Engineer: The target is a protein annotated as a predicted DNA-binding protein, possibly just one domain of it: MNIEEIRDFCLSLQGTTESFPFDETTLVFKVMGKMYCLMNLEGEPGVSLKNTPDKVLEMREQYDCVIEAYHMNKVHWNTVMIDHPLPDAKLREWITDSYELVVSGLTRKLREELKNIKI

The starting design is a 67-residue minibinder: SQAAVRRLFRRMVAHMERAGQLEPKARFLEAFEKYMRRNPGASAEDIIDVLYYLFGLVTGESFDESQ

Folding the sequences together gives this model.
């Protein structure tokens, strides 16, 4: 998947917002104010995604395109290099996993508010 | 927790001071103040993720929690 396809997929997930909170080149996707995907637009293109500690390590072992998240907590974050071969369905799966993990950490009230956001 | 946020913040600042990274420290503080101003409802967990990102951005290092 390219940068535009990744952006479109993230924005298709309910309640997703995008912004540049840190610099001009890091596009950040949030749900209910929580980051779940960070995308580098310049240099070596990469997508940083959250997962459980065990899954993070498993992904690094199984996929050459998956490396330690240089700028995030390495226990819960990986960087996926998008200039490397990876099935599109696998990247969509990992983006969805990150989104769902973050949503699962919301309070019941915030999850209910999320459901009420118009697509 | 808010206590965890304060502890992490102080440890990151202390690290940059010990390393003599005065300009990175100034950039870190400015960027963090900007983030907090723009995100008044941010949870402690969100702020912790932001602290790691900003530290890496200004220093070019990964922060080691074991310090």
């Amino acid at each position: 998947m390219n940068i535009e396809e990744i952006r479109d997929f993230c924005l298709s997930l309910q309640g997703t917002t995008e912004s540049f909170p840190f610099d001009e080149t890091t596009l950040v996707f949030k749900v209910m104010g929580k980051m779940y995907c960070l995308m580098n637009l310049e240099g070596e293109p990469g997508v940083s995604l959250k997962n459980t500690p065990d899954k993070v390590l498993e992904m690094r072992e199984q996929y050459d395109c998956v490396i330690e998240a240089y700028h995030m907590n390495k226990v819960h974050w990986n960087t996926v290099m998008i200039d490397h071969p990876l099935p599109d369905a696998k990247l969509r799966e990992w983006i969805t996993d990150s989104y769902e993990l973050v949503v699962s950490g919301l309070t019941r009230k915030l999850r209910e508010e999320l459901k009420n956001i118009k697509i | 927790s808010q206590a965890a946020v304060r502890r992490l913040f102080r440890r990151m600042v202390a690290h940059m001071e010990r390393a003599g990274q005065l300009e990175p420290k100034a950039r870190f503080l400015e960027a963090f103040e900007k983030y907090m101003r723009r995100n008044p409802g941010a949870s402690a967990e969100d702020i912790i993720d932001v602290l790691y990102y900003l530290f890496g951005l200004v220093t070019g290092e990964s922060f080691d929690e074991s310090q």

What is the site like?

Analyst: The target's strands contribute Thr26, Lys30, Lys34, Met35, Leu38, Lys50 and Trp77. Its loops add Pro21, Phe22, Asp23, Gly33 and the stretch from Ala69 to Lys74. The starting binder has no reliable placement on the target. Every structure and outcome here is computed, so a prediction decides each verdict and nothing is measured.

Engineer: The first trial puts threonine in place of the binder's Tyr52, in helix 3. What happens?

Analyst: Predicted binding is reduced, so the starting design remains the parent sequence. A large aromatic side chain becomes a small branched one, but neither version is placed reliably enough for contacts to explain the loss.

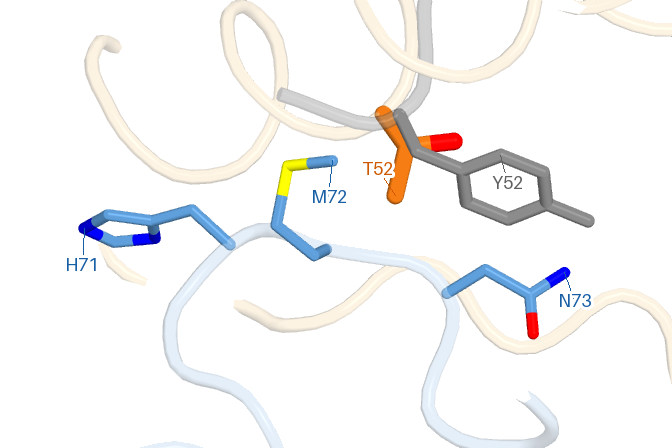
Threonine (orange) in place of the binder's Tyr52 (gray), with target His71, Met72 and Asn73 in blue. Dashes in these pictures mark polar contacts in a single prediction; the text counts only contacts that most of the models share.

Engineer: And aspartate in place of Tyr53, next door?

Analyst: It ranks worse and is dropped. The pose is still uncertain, so it is only an inference that a short, charged side chain suits this position less than a ring does.

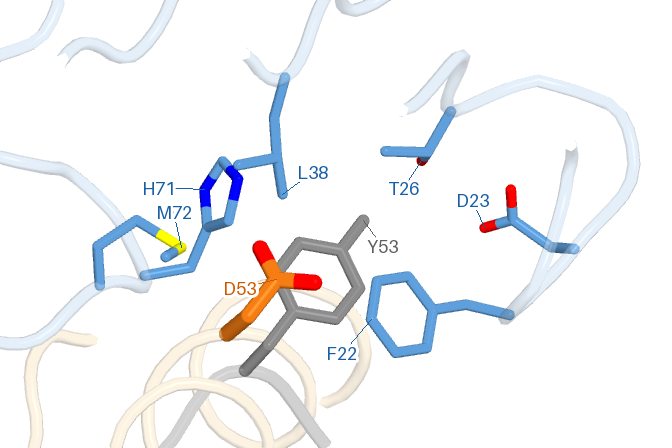
Aspartate in place of Tyr53, with target residues including Phe22, Asp23 and Leu38.

Engineer: What about aspartate in place of Glu61, in a binder loop?

Analyst: Predicted binding is essentially unchanged, and the parent sequence stays. The change keeps the charge and shortens the side chain by one carbon, and the binder still has no settled position.

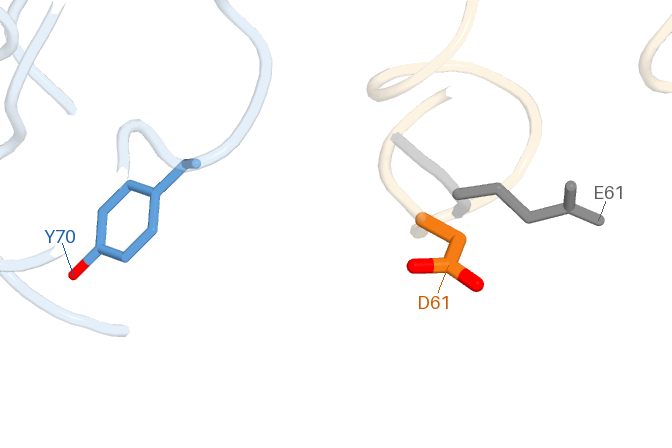
Aspartate in place of Glu61, with target Tyr70.

Engineer: How does phenylalanine in place of Tyr53 fare?

Analyst: It is predicted to strengthen binding, and this becomes the parent sequence. The binder now has a credible pose, with Phe53 lying against target Phe22, Thr26, Leu38, His71 and Met72, and its backbone hydrogen-bonded to that of His71. Only a hydroxyl is removed, which suggests that this largely nonpolar pocket accepts a ring but penalizes burying a polar group. That would fit the aspartate result too.

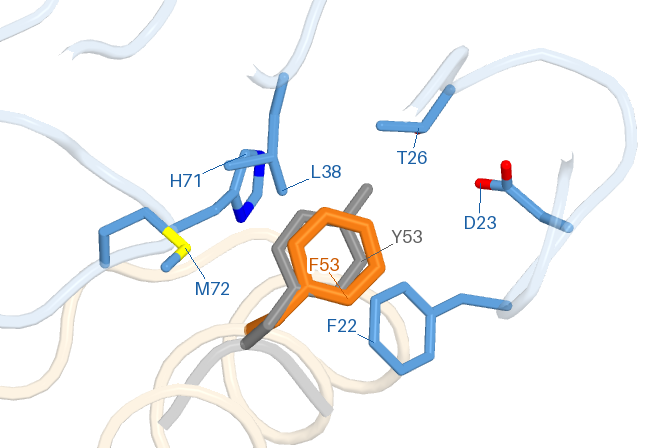
Phenylalanine in place of Tyr53, with target residues including Phe22, Thr26, Leu38, His71 and Met72.

Engineer: Next is isoleucine in place of Asp46, earlier in helix 3.

Analyst: That is predicted to weaken binding and is not kept. Asp46 forms a salt bridge with target Lys34, whereas with isoleucine the whole pose becomes uncertain. The likely cost is losing a polar interaction to a side chain that cannot make another.

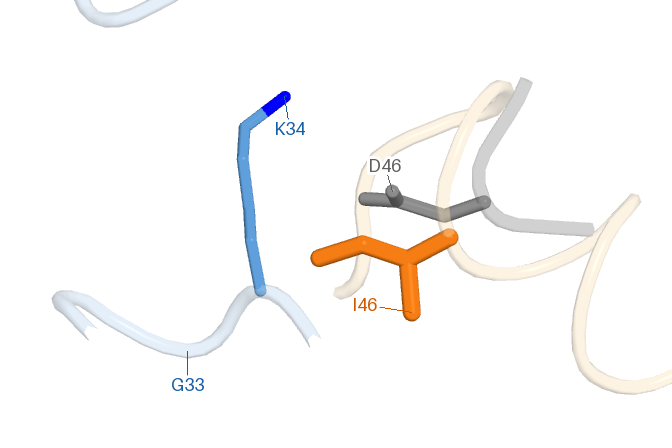
Isoleucine in place of Asp46, with target Gly33 and Lys34.

Engineer: And tryptophan in place of Phe53?

Analyst: Predicted binding is reduced, so Phe53 stays. Phenylalanine sits between target Phe22, Leu38 and their neighbors, but the tryptophan version cannot be placed with confidence. Its double ring may be too bulky for the pocket, and it also brings back a polar group.

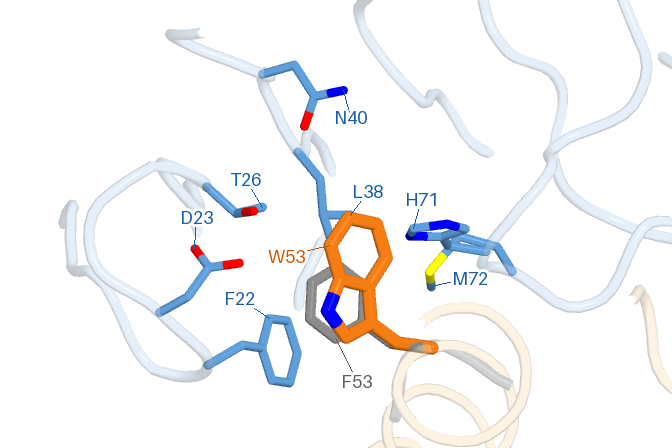
Tryptophan in place of Phe53, with target residues including Phe22, Leu38, Asn40 and His71.

Engineer: What does serine in place of Gly56 do, in the same helix?

Analyst: It is predicted to boost binding and joins the parent sequence. Glycine only grazes target His71, while serine rests against it and forms a hydrogen bond with it. That added contact probably helps, and replacing a flexible glycine may also steady the helix.

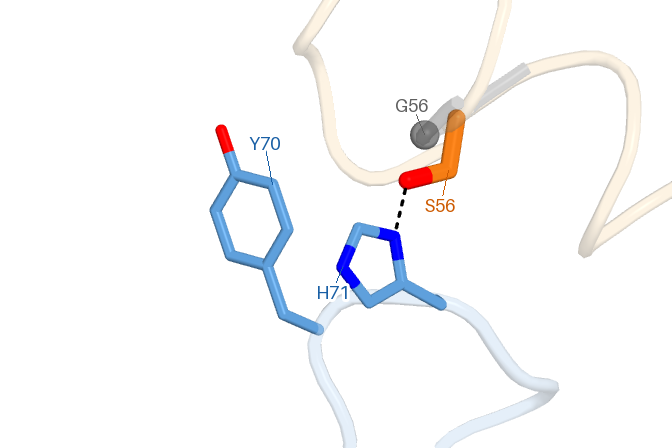
Serine in place of Gly56, with target Tyr70 and His71.

Engineer: How about alanine in place of Leu51?

Analyst: The design ranks about the same, and Leu51 is retained. Neither side chain keeps a lasting contact with the target, so this position in helix 3 seems to contribute little to the interface.

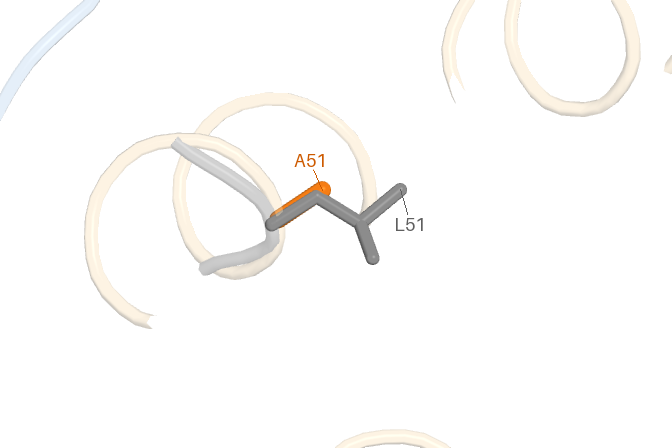
Alanine in place of Leu51, with no target residue near enough to show.

Engineer: The next trial has threonine in place of Asp46.

Analyst: Predicted binding is improved, and Thr46 is carried forward. The salt bridge to target Lys34 gives way to a hydrogen bond with the backbone of target Gly33. Binder Glu45 now lies against Lys34 and pairs with its charge, and binder Asp49 gains contact with target Met35.

Three contacts disappear: binder Ser43's hydrogen bond to Lys34, Asp49's salt bridge to target Lys50, and binder Leu57's contact with target Phe22. With so much shifting, the cause is uncertain. Still, threonine and isoleucine branch alike, so their opposite outcomes suggest that the hydroxyl or the smaller size matters.

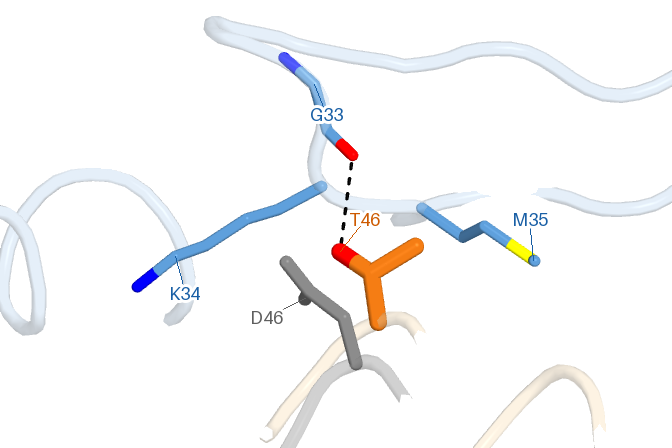
Threonine in place of Asp46, with target Gly33, Lys34 and Met35.

Engineer: What about glutamate in place of Asp49, a turn further along?

Analyst: It ranks far worse and is discarded. Both side chains lie against target Met35, Met72 and Trp77, but glutamate exchanges the hydrogen bond to Trp77 for a salt bridge with target Lys50. Binder Ser43 regains its bond to target Lys34, while binder Glu45 stops packing there. The extra carbon plausibly puts the charged group where it fits less well, and a new salt bridge is no guarantee of a gain.

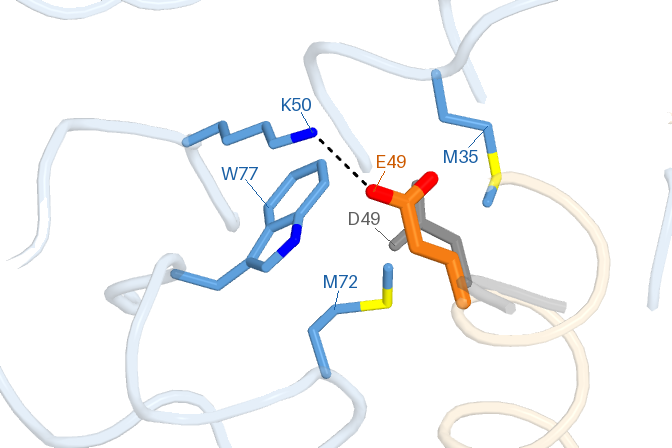
Glutamate in place of Asp49, with target Met35, Lys50, Met72 and Trp77.

Engineer: And aspartate in place of Glu45, also in helix 3?

Analyst: Predicted binding is about unchanged, so the parent sequence keeps Glu45. Glutamate forms salt bridges with target Lys34 and Lys50 and also packs against Lys34. The shorter aspartate keeps only the Lys34 bridge, while binder Tyr35 gains contact with target Phe22. These differences may offset each other, or each may be minor.

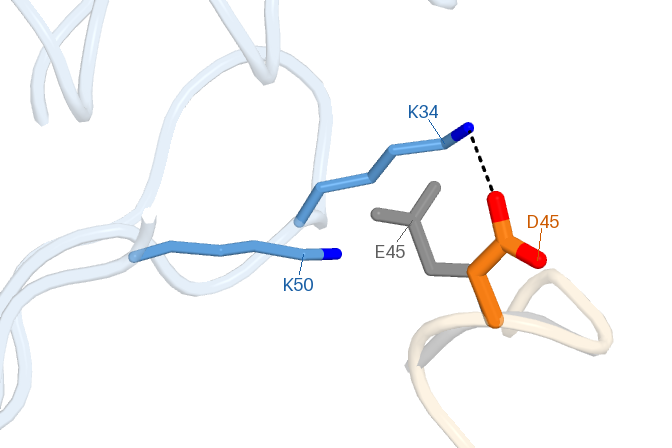
Aspartate in place of Glu45, with target Lys34 and Lys50.

Engineer: What comes of leucine in place of the binder's Val50?

Analyst: It is predicted to diminish binding sharply and is not kept. Either residue meets target Phe22 from helix 3, but with leucine, binder Thr46 loses its bond to Gly33, Asp49 its packing with Trp77, and Glu45 its packing with Lys34. Only binder Ser43's bond to Lys34 is gained. The longer side chain may push the helix out of its close fit.

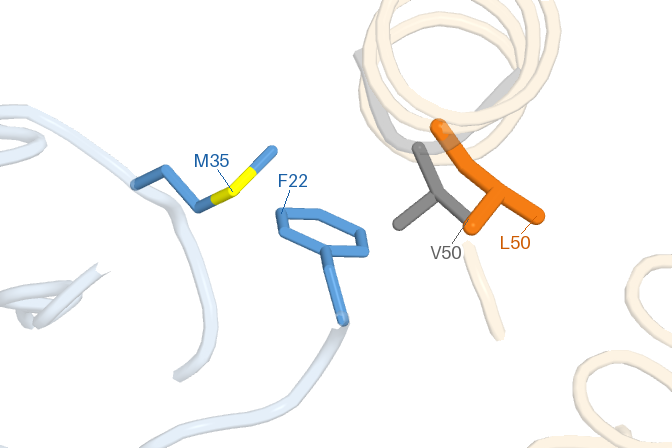
Leucine in place of Val50, with target Phe22 and Met35.

Engineer: Then valine in place of Gly60, in the loop after helix 3?

Analyst: Predicted binding is greatly reduced, and Gly60 stays. Both residues hydrogen-bond to target Tyr70 through their backbone, so the contacts do not explain the drop. The loop may need a backbone shape that is easy for glycine and strained for valine.

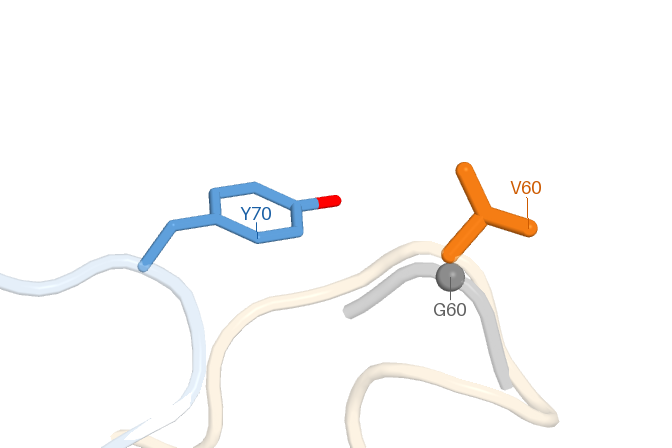
Valine in place of Gly60, with target Tyr70.

Engineer: How does serine in place of Tyr52 do?

Analyst: It ranks worse, leaving the parent sequence as it is. Tyrosine lies against target Met72 and Asn73 and hydrogen-bonds to Asn73, whereas serine only brushes His71 and Asn73. Binder Phe53 also loses its backbone bond to His71, and Glu45 and Asp49 lose their packing with target Lys34 and Trp77, respectively. A hydroxyl apparently does little here without the ring's reach and surface.

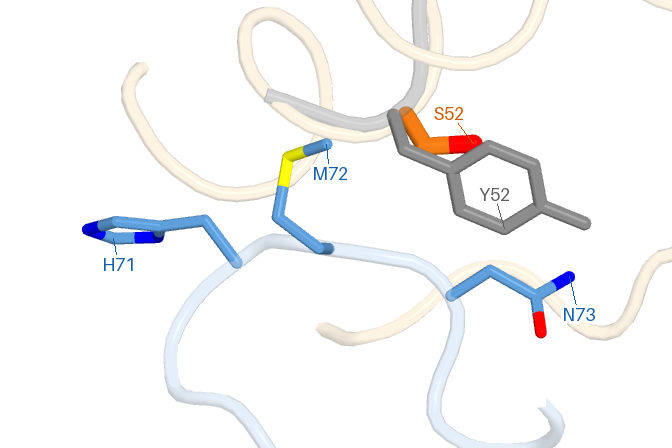
Serine in place of Tyr52, with target His71, Met72 and Asn73.

Engineer: What about alanine in place of Val50?

Analyst: This change is predicted to strengthen binding and enters the parent sequence. Alanine still touches target Phe22, and Tyr35 in binder helix 2 now joins it, although Glu45 no longer packs against target Lys34. Those two shifts also accompany the neutral change at position 45, so they are unlikely to be the whole explanation. With alanine ahead of valine and leucine far behind, the simplest inference is that space beside Phe22 is tight.

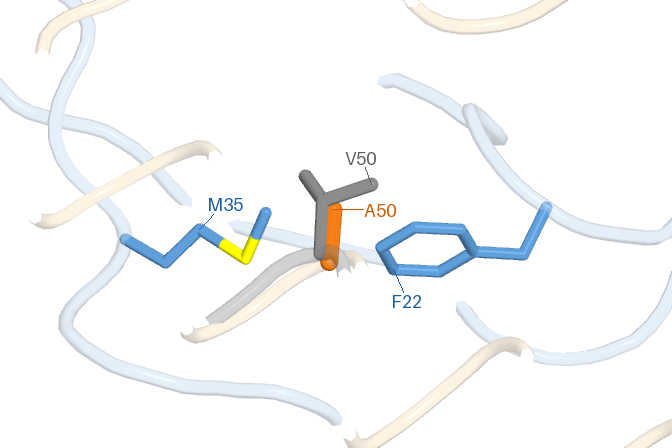
Alanine in place of Val50, with target Phe22 and Met35.

Engineer: And tryptophan in place of Phe63, in the loop near the binder's end?

Analyst: It ranks better, and Trp63 is kept. Either ring makes only glancing contact with target Lys74, and binder Asp49 loses its packing with target Trp77, so the contacts leave the gain unexplained. An effect on the binder's own loop is one possibility.

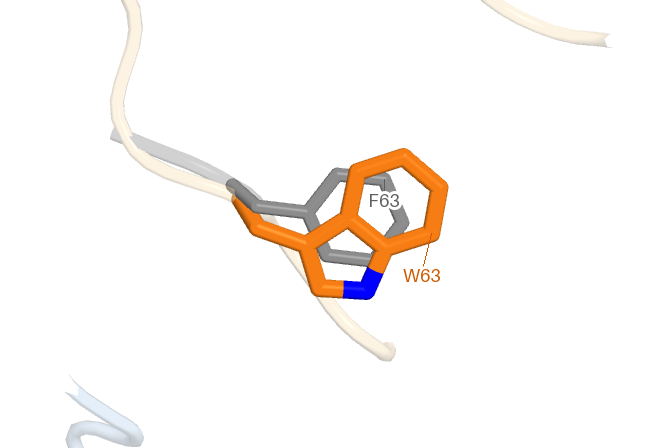
Tryptophan in place of Phe63, with no target residue near enough to show.

Engineer: What does threonine in place of Tyr52 do in this parent sequence?

Analyst: Predicted binding is reduced, so Tyr52 remains. Threonine keeps contact with target Met72 but loses both the packing and the hydrogen bond with Asn73. Like serine, it seems too short to do the tyrosine's job, which agrees with the first trial.

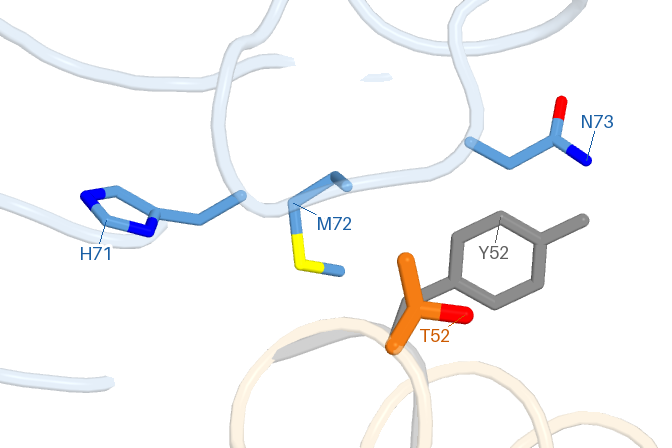
Threonine in place of Tyr52, with target His71, Met72 and Asn73.

Engineer: Which design comes out best overall?

Analyst: The one carrying Thr46, Ala50, Phe53, Ser56 and Trp63. It ranks far better than the start, and its interface is predicted with confidence. Its sequence is: SQAAVRRLFRRMVAHMERAGQLEPKARFLEAFEKYMRRNPGASAETIIDALYFLFSLVTGESWDESQ

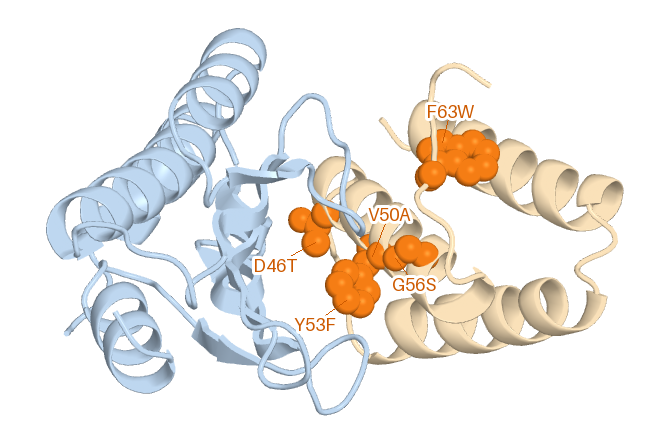
The final complex, with the target in pale blue, the binder in pale orange and the side chains that differ from the start as orange spheres.

Engineer: So what does this target want from a binder?

Analyst: The predictions favor an interface carried by helix 3, with phenylalanine at position 53 in the pocket formed by target Phe22, Thr26, Leu38, His71 and Met72. Binder Tyr35, Leu54 and a small residue at 50 also gather around Phe22. Along the target's loop, they favor tyrosine at 52 to reach Met72 and Asn73, and serine at 56 to bond with His71.

Earlier in the helix, they favor threonine at 46 for the backbone of target Gly33, and the short aspartate at 49 against Met35 and Met72. Either acidic residue at 45 can pair with target Lys34. In the binder's loop, glycine at 60 and tryptophan at 63 are preferred, for reasons the contacts leave open. Binder Asn39 bonds to target Lys30, and Ser62 to target Tyr70 and Lys74, though no trial tests these two, or Tyr35 and Leu54.

The predictions disfavor a polar or larger side chain at 53, a short one at 52 and isoleucine at 46. The largest predicted losses come from modest additions of bulk: glutamate at 49, leucine at 50 and valine at 60.